Nanobody substitutions against an (S)-ureidoglycine aminohydrolase cupin domain-containing protein from Burkholderiales

Target sequence: MSIQIVHSSSTTNDLTNKGMVPVPLSEPACQIAALEVKVRERLDCKTGIWECSPGRFERQSASGEVMHILCGSGEFAARDGTVYAFKSGDTLFFPPDTYGTWTIQETLRKVYVLI

Starting nanobody, numbered sequentially along the chain: QVQLQESGGGLVQAGDSLRLSCTTSGSNFSAYIMGWFRQAPGEEREFGASILTDGRTFYADSVKGRFTISRDNAKNTVYLQMNSLKAEDTAVYYCAAFDEDDDRYYGYEFYWGQGTQVTVSS

Structure prediction before any mutation:
Amino acid sequence: MSIQIVHSSSTTNDLTNKGMVPVPLSEPACQIAALEVKVRERLDCKTGIWECSPGRFERQSASGEVMHILCGSGEFAARDGTVYAFKSGDTLFFPPDTYGTWTIQETLRKVYVLI
Amino acid sequence: QVQLQESGGGLVQAGDSLRLSCTTSGSNFSAYIMGWFRQAPGEEREFGASILTDGRTFYADSVKGRFTISRDNAKNTVYLQMNSLKAEDTAVYYCAAFDEDDDRYYGYEFYWGQGTQVTVSS
């Protein structure tokens, strides 16, 4: 039995390039890198480190999500018009079915857990 | 789980139109965001157009105004109408599917078709 550790999460180079966001709203399209962490006995639980270059994209997610911003900055514009700004050190708690537009201002890296 | 098959590619002259089709099989088509991407020789695959489950559409600047994406959920088919084709549009065109309920957004594994070649001669 072992604990899984991502050392130096904010600066590690172990992320894998994943290409562009699925629904880009700006050019050049935001580019994604990620490191998925598979938790033993909870392989159904999606967790990891995610990084995104500046730009805008649309996101639709049925799952709730906890996100901790390791570096960078951005905003989330919900469909009701509310805009949530966030930056390094912030923790975001998204309920299920959160729809809206992401704007990444400075290359953003986060820890995420889908709940 | 979805399998994608593109059709409609071919050789045309600059200024011509083509319509690409992508037929899906497997799971619930209406739950997928659908897209068209393209890859010219020696280049990385680039975004062309997408259509969301609610019907909203988005386009790369290079094709905006000339290309139109649409979907027919009864036929499990997404289309790309390409008008005023240019030599720069020469590429392999790939259909892609993305399930909004799937966390593939973080894994970025779209379901991809095999591609259809579009060649525009001047």
């Amino acid at each position: 039995m072992s604990i899984q550790i991502v050392h130096s999460s904010s600066t590690t180079n172990d992320l894998t390039n994943k290409g562009m966001v699925p629904v880009p709203l700006s050019e050049p399209a935001c580019q994604i890198a990620a490191l998925e962490v598979k938790v033993r006995e909870r392989l159904d639980c999606k967790t990891g480190i995610w990084e995104c270059s500046p730009g805008r994209f649309e996101r639709q997610s049925a799952s709730g999500e906890v996100m901790h911003i390791l570096c960078g900055s951005g905003e989330f514009a919900a469909r009701d018009g509310t805009v949530y700004a966030f930056k390094s050190g912030d923790t975001l708690f998204f309920p299920p079915d959160t729809y809206g537009t992401w704007t990444i201002q400075e290359t953003l890296r986060k820890v995420y857990v889908l709940i | 789980q979805v399998q994608l098959q593109e059709s409609g590619g071919g050789l045309v002259q600059a200024g011509d139109s083509l319509r690409l089709s992508c037929t899906t099989s497997g799971s619930n088509f209406s739950a997928y965001i659908m897209g068209w991407f393209r890859q010219a020789p020696g280049e990385e695959r680039e975004f062309g157009a997408s259509i969301l489950t609610d019907g909203r559409t988005f386009y790369a600047d290079s094709v905006k105004g000339r290309f139109t994406i649409s979907r027919d959920n009864a036929k499990n088919t997404v289309y790309l109408q390409m008008n005023s084709l240019k030599a720069e549009d020469t590429a392999v065109y790939y259909c892609a599917a993305f399930d909004e309920d799937d966390d593939r957004y973080y894994g970025y594994e779209f379901y991809w078709g095999q591609g259809t070649q579009v060649t525009v001669s001047s």

All structures and outcomes here are model predictions, and none was measured experimentally.

Variant 1. E100K+Y105K, both in CDR3, was computed to be strongly unfavorable relative to the starting design, which stayed as the working design. Binder Glu100 had only grazed the target around Gln60, while Tyr105 had rested on target Pro22, Phe57 and Arg59 and hydrogen-bonded to the Glu58 backbone. No reliable pose emerged. A lysine near target Arg59 may have been repelled, but neither substitution was tested alone.

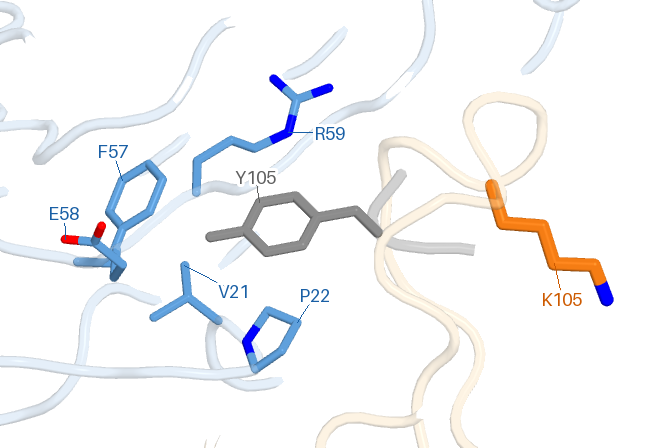
Y105K laid onto the earlier pose near target Pro22, Phe57 and Arg59, with the old side chain gray, the new one orange and target residues blue. These views use one predicted model apiece and draw its polar contacts as dashes; the discussion ignores those that don't recur across predictions.

Variant 2. With T53N+Y108F, computed binding went down, and the pair was dropped. CDR2 Thr53 had lightly touched target Gln60, and CDR3 Tyr108 had packed against target Pro22, Ile32 and Trp50. Both changes were chemically modest, yet the model could not place the variant with confidence, and the old contacts did not explain why.

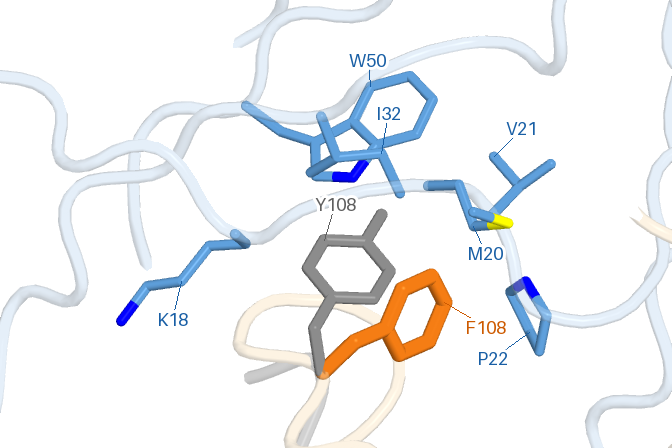
Y108F near target Pro22, Ile32 and Trp50.

Variant 3. Y105G+Y108D was computed to be favorable and became the working design. Both CDR3 tyrosines gave up their packing around target Pro22. Gly105 merely brushed target Lys46, Asp108 lay loosely near target Lys18, Ile32, Ala34 and Trp50, and binder Asp103 stopped packing on Lys46. These losses did not account for the gain, though a flexible glycine and less bulk may have let the loop settle differently.

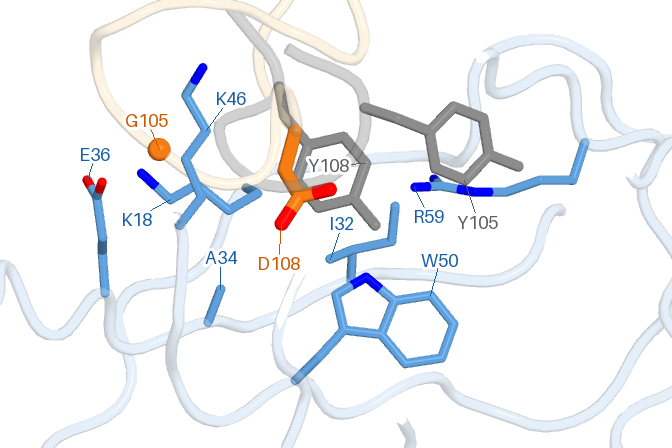
Y105G and Y108D with target Lys18, Ile32, Lys46 and Trp50.

Variant 4. R56Y+E100H made the nanobody more likely to bind, by the model, and both substitutions were kept. CDR2 Arg56 had formed a salt bridge with target Glu58 but sat close to the like charge of target Arg79. Tyr56 still packed on Arg79, giving up the bridge and, plausibly, relieving repulsion. His100 remained against target Gln60 without the hydrogen bond that Glu100 had made to its backbone.

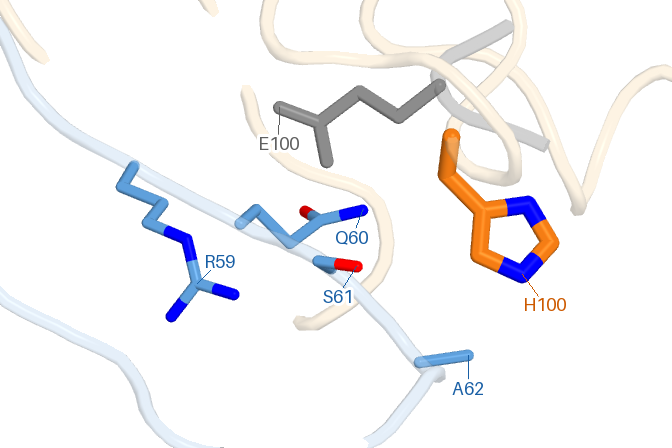
E100H beside target Arg59, Gln60, Ser61 and Ala62.

Variant 5. Computed binding fell sharply with S50E, which was discarded. CDR2 Ser50 had sat against target Val23, and the glutamate variant had no dependable pose. A longer, charged side chain was probably hard to bury against this nonpolar loop.

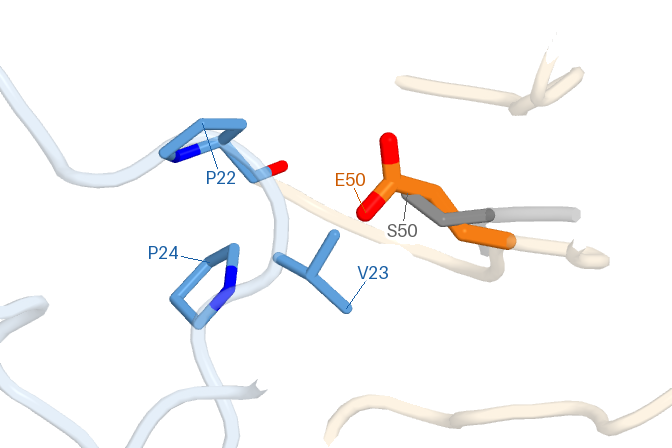
S50E next to target Pro22, Val23 and Pro24.

Variant 6. T53I+Y106E was computed to be unfavorable and was not kept. Binder Thr53 had hydrogen-bonded to target Gln60 through both side chain and backbone, whereas Ile53 only skimmed target Ala62 and Tyr99. CDR3 Tyr106 had nestled among target Trp50, Glu65, Lys110, Tyr112 and Leu114, hydrogen-bonding to Glu65 and Lys110. Glu106 left this pocket, perhaps because an acid suited neither its nonpolar walls nor Glu65. New hydrogen bonds from binder Asp101 to target Ser63 did not compensate.

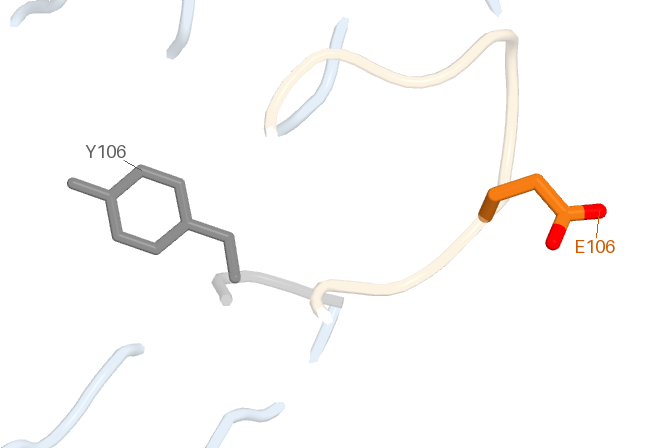
Y106E with the old binder laid onto the new pose, and no target residue close enough to draw.

Variant 7. By the model, D54Y+D103L was much less likely to bind, so the working design stood. CDR2 Asp54 had formed a salt bridge with target Arg79. Tyr54 hydrogen-bonded to that arginine and packed on target Gln60 and Tyr99, while CDR3 Leu103 pressed on target Arg59, which Asp103 had scarcely reached. The added packing suggested no obvious fault, leaving the lost charge pair as a plausible cause.

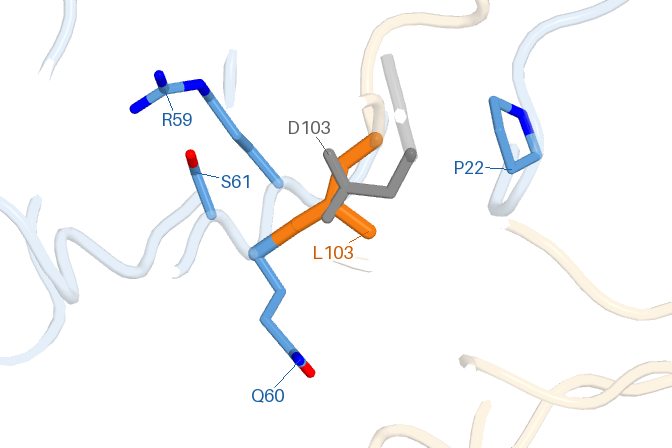
D103L near target Pro22, Arg59, Gln60 and Ser61.

Variant 8. L52F+H100E sent computed binding steeply down and was set aside. CDR2 Leu52 and CDR3 His100 had both leaned on target Gln60, and the variant could not be positioned reliably. Glutamate at 100 had been compatible with earlier poses, so crowding by the larger Phe52 was a reasonable, unproven explanation.

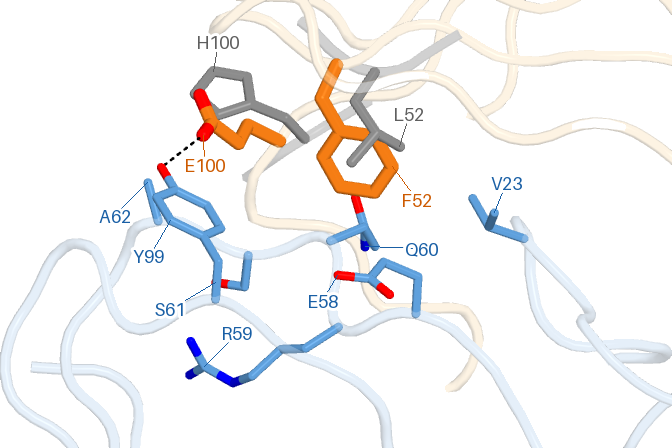
L52F and H100E around target Val23, Gln60 and Tyr99.

Variant 9. F98R was computed to be highly unfavorable and was not carried forward. CDR3 Arg98 still lay against target Pro22, as Phe98 had, but binder Tyr106 lost its packing on target Glu65. An aromatic face suits a proline ring, and a flexible, charged replacement may have fitted less well and disturbed the loop.

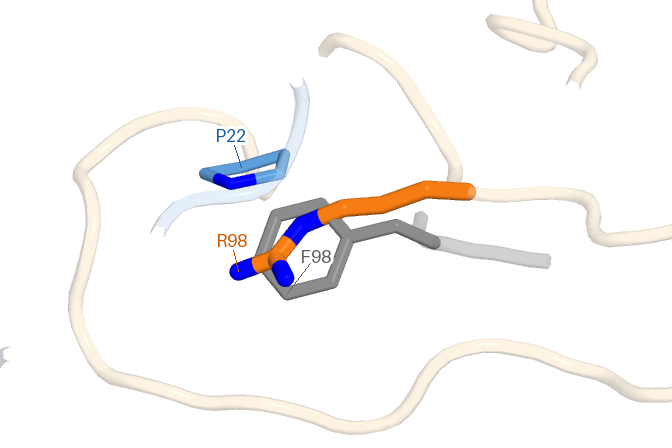
F98R against target Pro22.

Variant 10. For Y56R+R104D, computed binding dropped a long way, and neither substitution was retained. Binder Arg56 regained its salt bridge with target Glu58, along with its proximity to positively charged Arg79. CDR3 Arg104 had formed a salt bridge with target Glu65, packed on Arg59 despite their like charges, and hydrogen-bonded through its backbone to Trp50. Asp104 held no stable contact, and binder Thr53 lost its hydrogen bonds to target Gln60. Either charge change could have contributed.

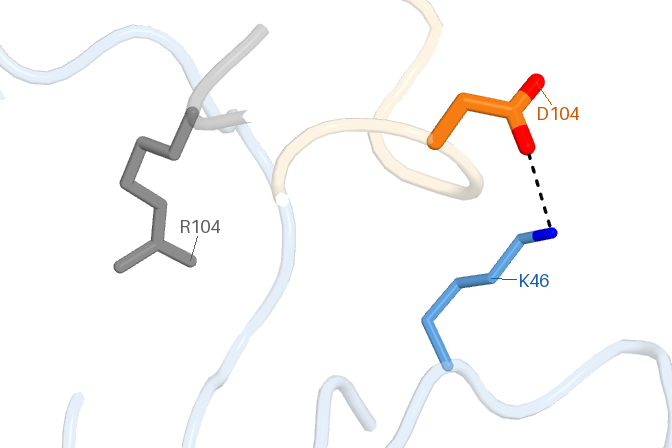
R104D near target Lys46, with the old binder laid onto the new pose.

Variant 11. D103K raised computed binding and joined the working design. Binder Asp103 had been marginally in touch with target Pro22 and Arg59, and Lys103 was just as loosely placed, now near target Asp44, Lys46, Ser63, Leu114 and Ile115. Elsewhere, binder Asp102 gained packing on target Leu114, and Asp108 on target Lys18. The benefit therefore seemed indirect, perhaps a rearrangement of this acidic stretch of CDR3.

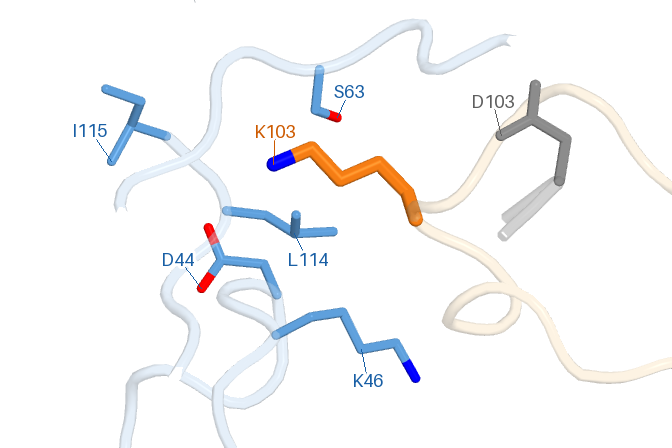
D103K near target Asp44, Lys46 and Leu114, with the old binder laid onto the new pose.

Variant 12. D54F+D102V left the nanobody far less likely to bind, by the model, and was dropped. Binder Asp54 had paired with target Arg79 and packed on Tyr99. Binder Asp102 had formed a salt bridge with target Arg59, hydrogen-bonded to Ser63 and packed on Leu114. No trustworthy pose remained, probably because nonpolar side chains could not supply those polar interactions.

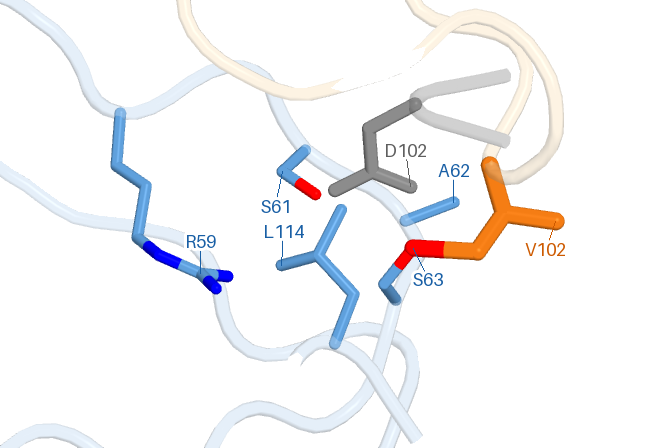
D102V among target Arg59, Ser63 and Leu114.

Variant 13. G107A+F110M, in CDR3, was computed to be favorable and was adopted. Gly107 had grazed target Pro22, Ile32 and Arg59, and Ala107 instead grazed Lys18, Ala34 and Trp50. Met110 kept the packing of Phe110 on target Met20 and Pro22, though not on Val21. Binder His100 gained a hydrogen bond to target Tyr99, Glu109 replaced Asp108 against target Lys18, and Tyr106 stopped packing on target Lys110. A subtly reseated loop may have been responsible, with neither substitution isolated.

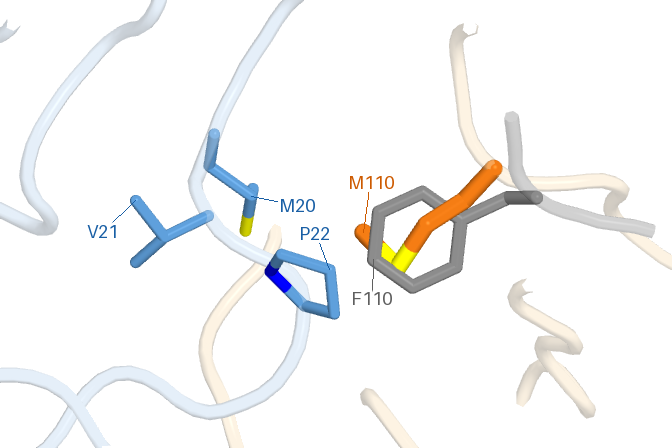
F110M beside target Met20, Val21 and Pro22.

Variant 14. Computed binding declined with F98L+Y106L, which was not taken up. Binder Leu98 still covered target Pro22, but Leu106 abandoned the Trp50 pocket and only brushed target Lys18 and Glu36, losing the hydrogen bonds of Tyr106 to Arg59, Glu65 and Lys110. Binder His100 and Asp102 made new contacts around target Ser61, while His100 lost its bond to Tyr99. Together with variant 6, this suggested that the pocket preferred a ring bearing a hydroxyl.

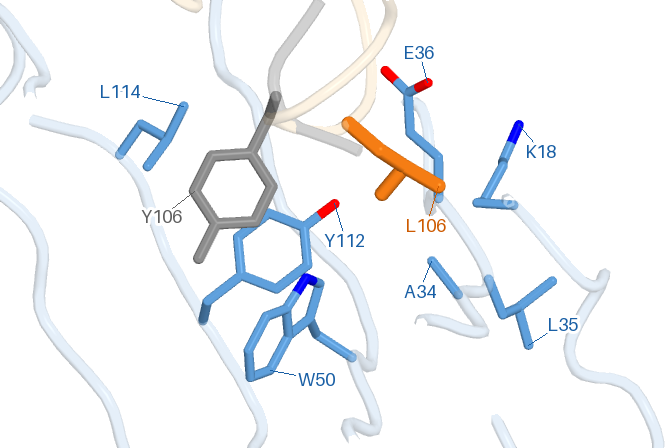
Y106L with target Lys18, Glu36, Trp50, Tyr112 and Leu114.

Variant 15. R104Y+A107W was less likely to bind, by the model, and the working design was unchanged. Binder Arg104 by then only skimmed target Lys46, and Tyr104 found no lasting partner. Trp107 packed on target Pro22, Ile32, Trp50 and Phe57, much more than Ala107 had. However, the binder's Phe37, His100 and Glu109 lost contacts with target Pro24, Tyr99 and Lys18, respectively, so the bulky ring may have displaced other parts of the interface.

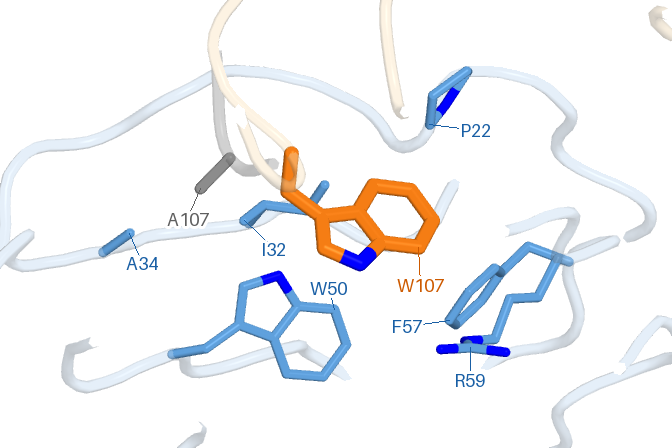
A107W among target Pro22, Ile32, Trp50 and Phe57.

Variant 16. L52K+A107Y was computed to be very unfavorable and was discarded. Binder Leu52 had packed on target Gln60, whereas Lys52 formed a salt bridge with Glu58, close to the like charge of Arg79. The pose shifted: Tyr107 took over the Trp50 pocket and its hydrogen bonds, Tyr106 moved onto target Pro22 and Gln60, and Asp108 paired with target Lys46. Binder Phe37, Ser50 and Thr53 lost contacts with target Pro24, Val23 and Gln60. Filling the pocket from the neighboring position apparently came at the expense of the wider fit.

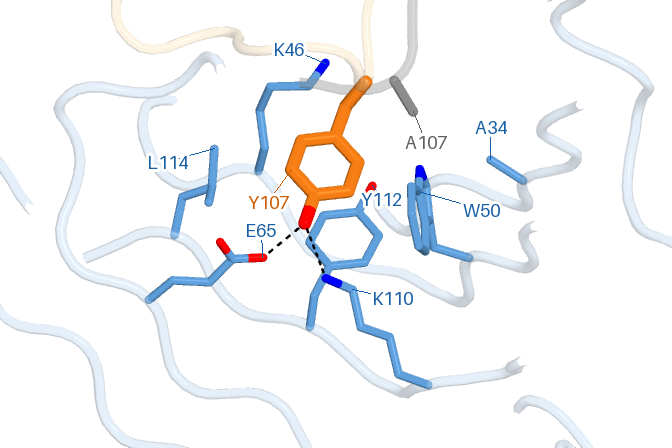
A107Y among target Trp50, Glu65, Lys110, Tyr112 and Leu114.

Variant 17. With I33L, in CDR1, computed binding went down, and isoleucine was retained. Ile33 had packed on target Gln60, but Leu33 met target Val23 instead, as did framework Phe47. Binder Asp102 lost its hydrogen bonds and packing with target Ser63. Even a change in branching seemed enough to alter how the nanobody sat.

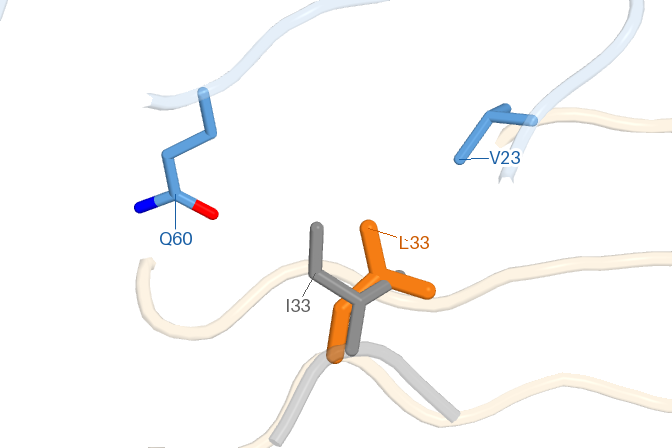
I33L with target Val23 and Gln60.

The best design was variant 13, carrying R56Y+E100H+D103K+Y105G+G107A+Y108D+F110M. It was far more likely to bind than the start, by the model, and its predicted interface was confident.

Final sequence: QVQLQESGGGLVQAGDSLRLSCTTSGSNFSAYIMGWFRQAPGEEREFGASILTDGYTFYADSVKGRFTISRDNAKNTVYLQMNSLKAEDTAVYYCAAFDHDDKRGYADEMYWGQGTQVTVSS

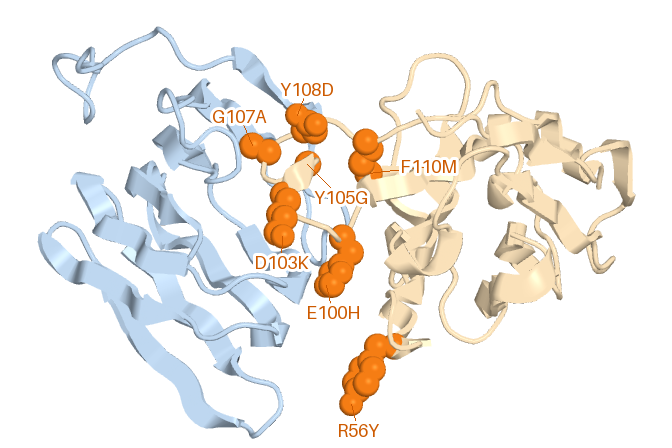
The final complex, with the target pale blue, the binder pale orange and side chains that differ from the start as orange spheres.

The predictions favored nonpolar cover for the target stretch from Met20 to Leu25, supplied by binder Phe37, Phe47, Phe58, Phe98 and Met110, with a small Ser50 against Val23. They favored a tyrosine at binder position 106, packing in the pocket of target Trp50, Tyr112 and Leu114 and hydrogen-bonding to Glu65 and Lys110. Target Gln60 was held by binder Ile33, Leu52, His100 and the hydrogen-bonding Thr53. Target Arg79 was best met by an acidic Asp54 and a neutral Tyr56, and the target's Ala62–Ser63 loop by the hydrogen bonds of Asp102. Lysine at binder position 103 helped with little direct contact.

The predictions disfavored glutamate at binder position 50, arginine at 98 and leucine at 33. On the weaker evidence of paired substitutions, they also disfavored removing the acids at 54 and 102, replacing Tyr106, placing positive charge near target Arg79, and putting large rings at 107. Small residues at 105 and 107 accompanied gains, whereas extra packing often did not.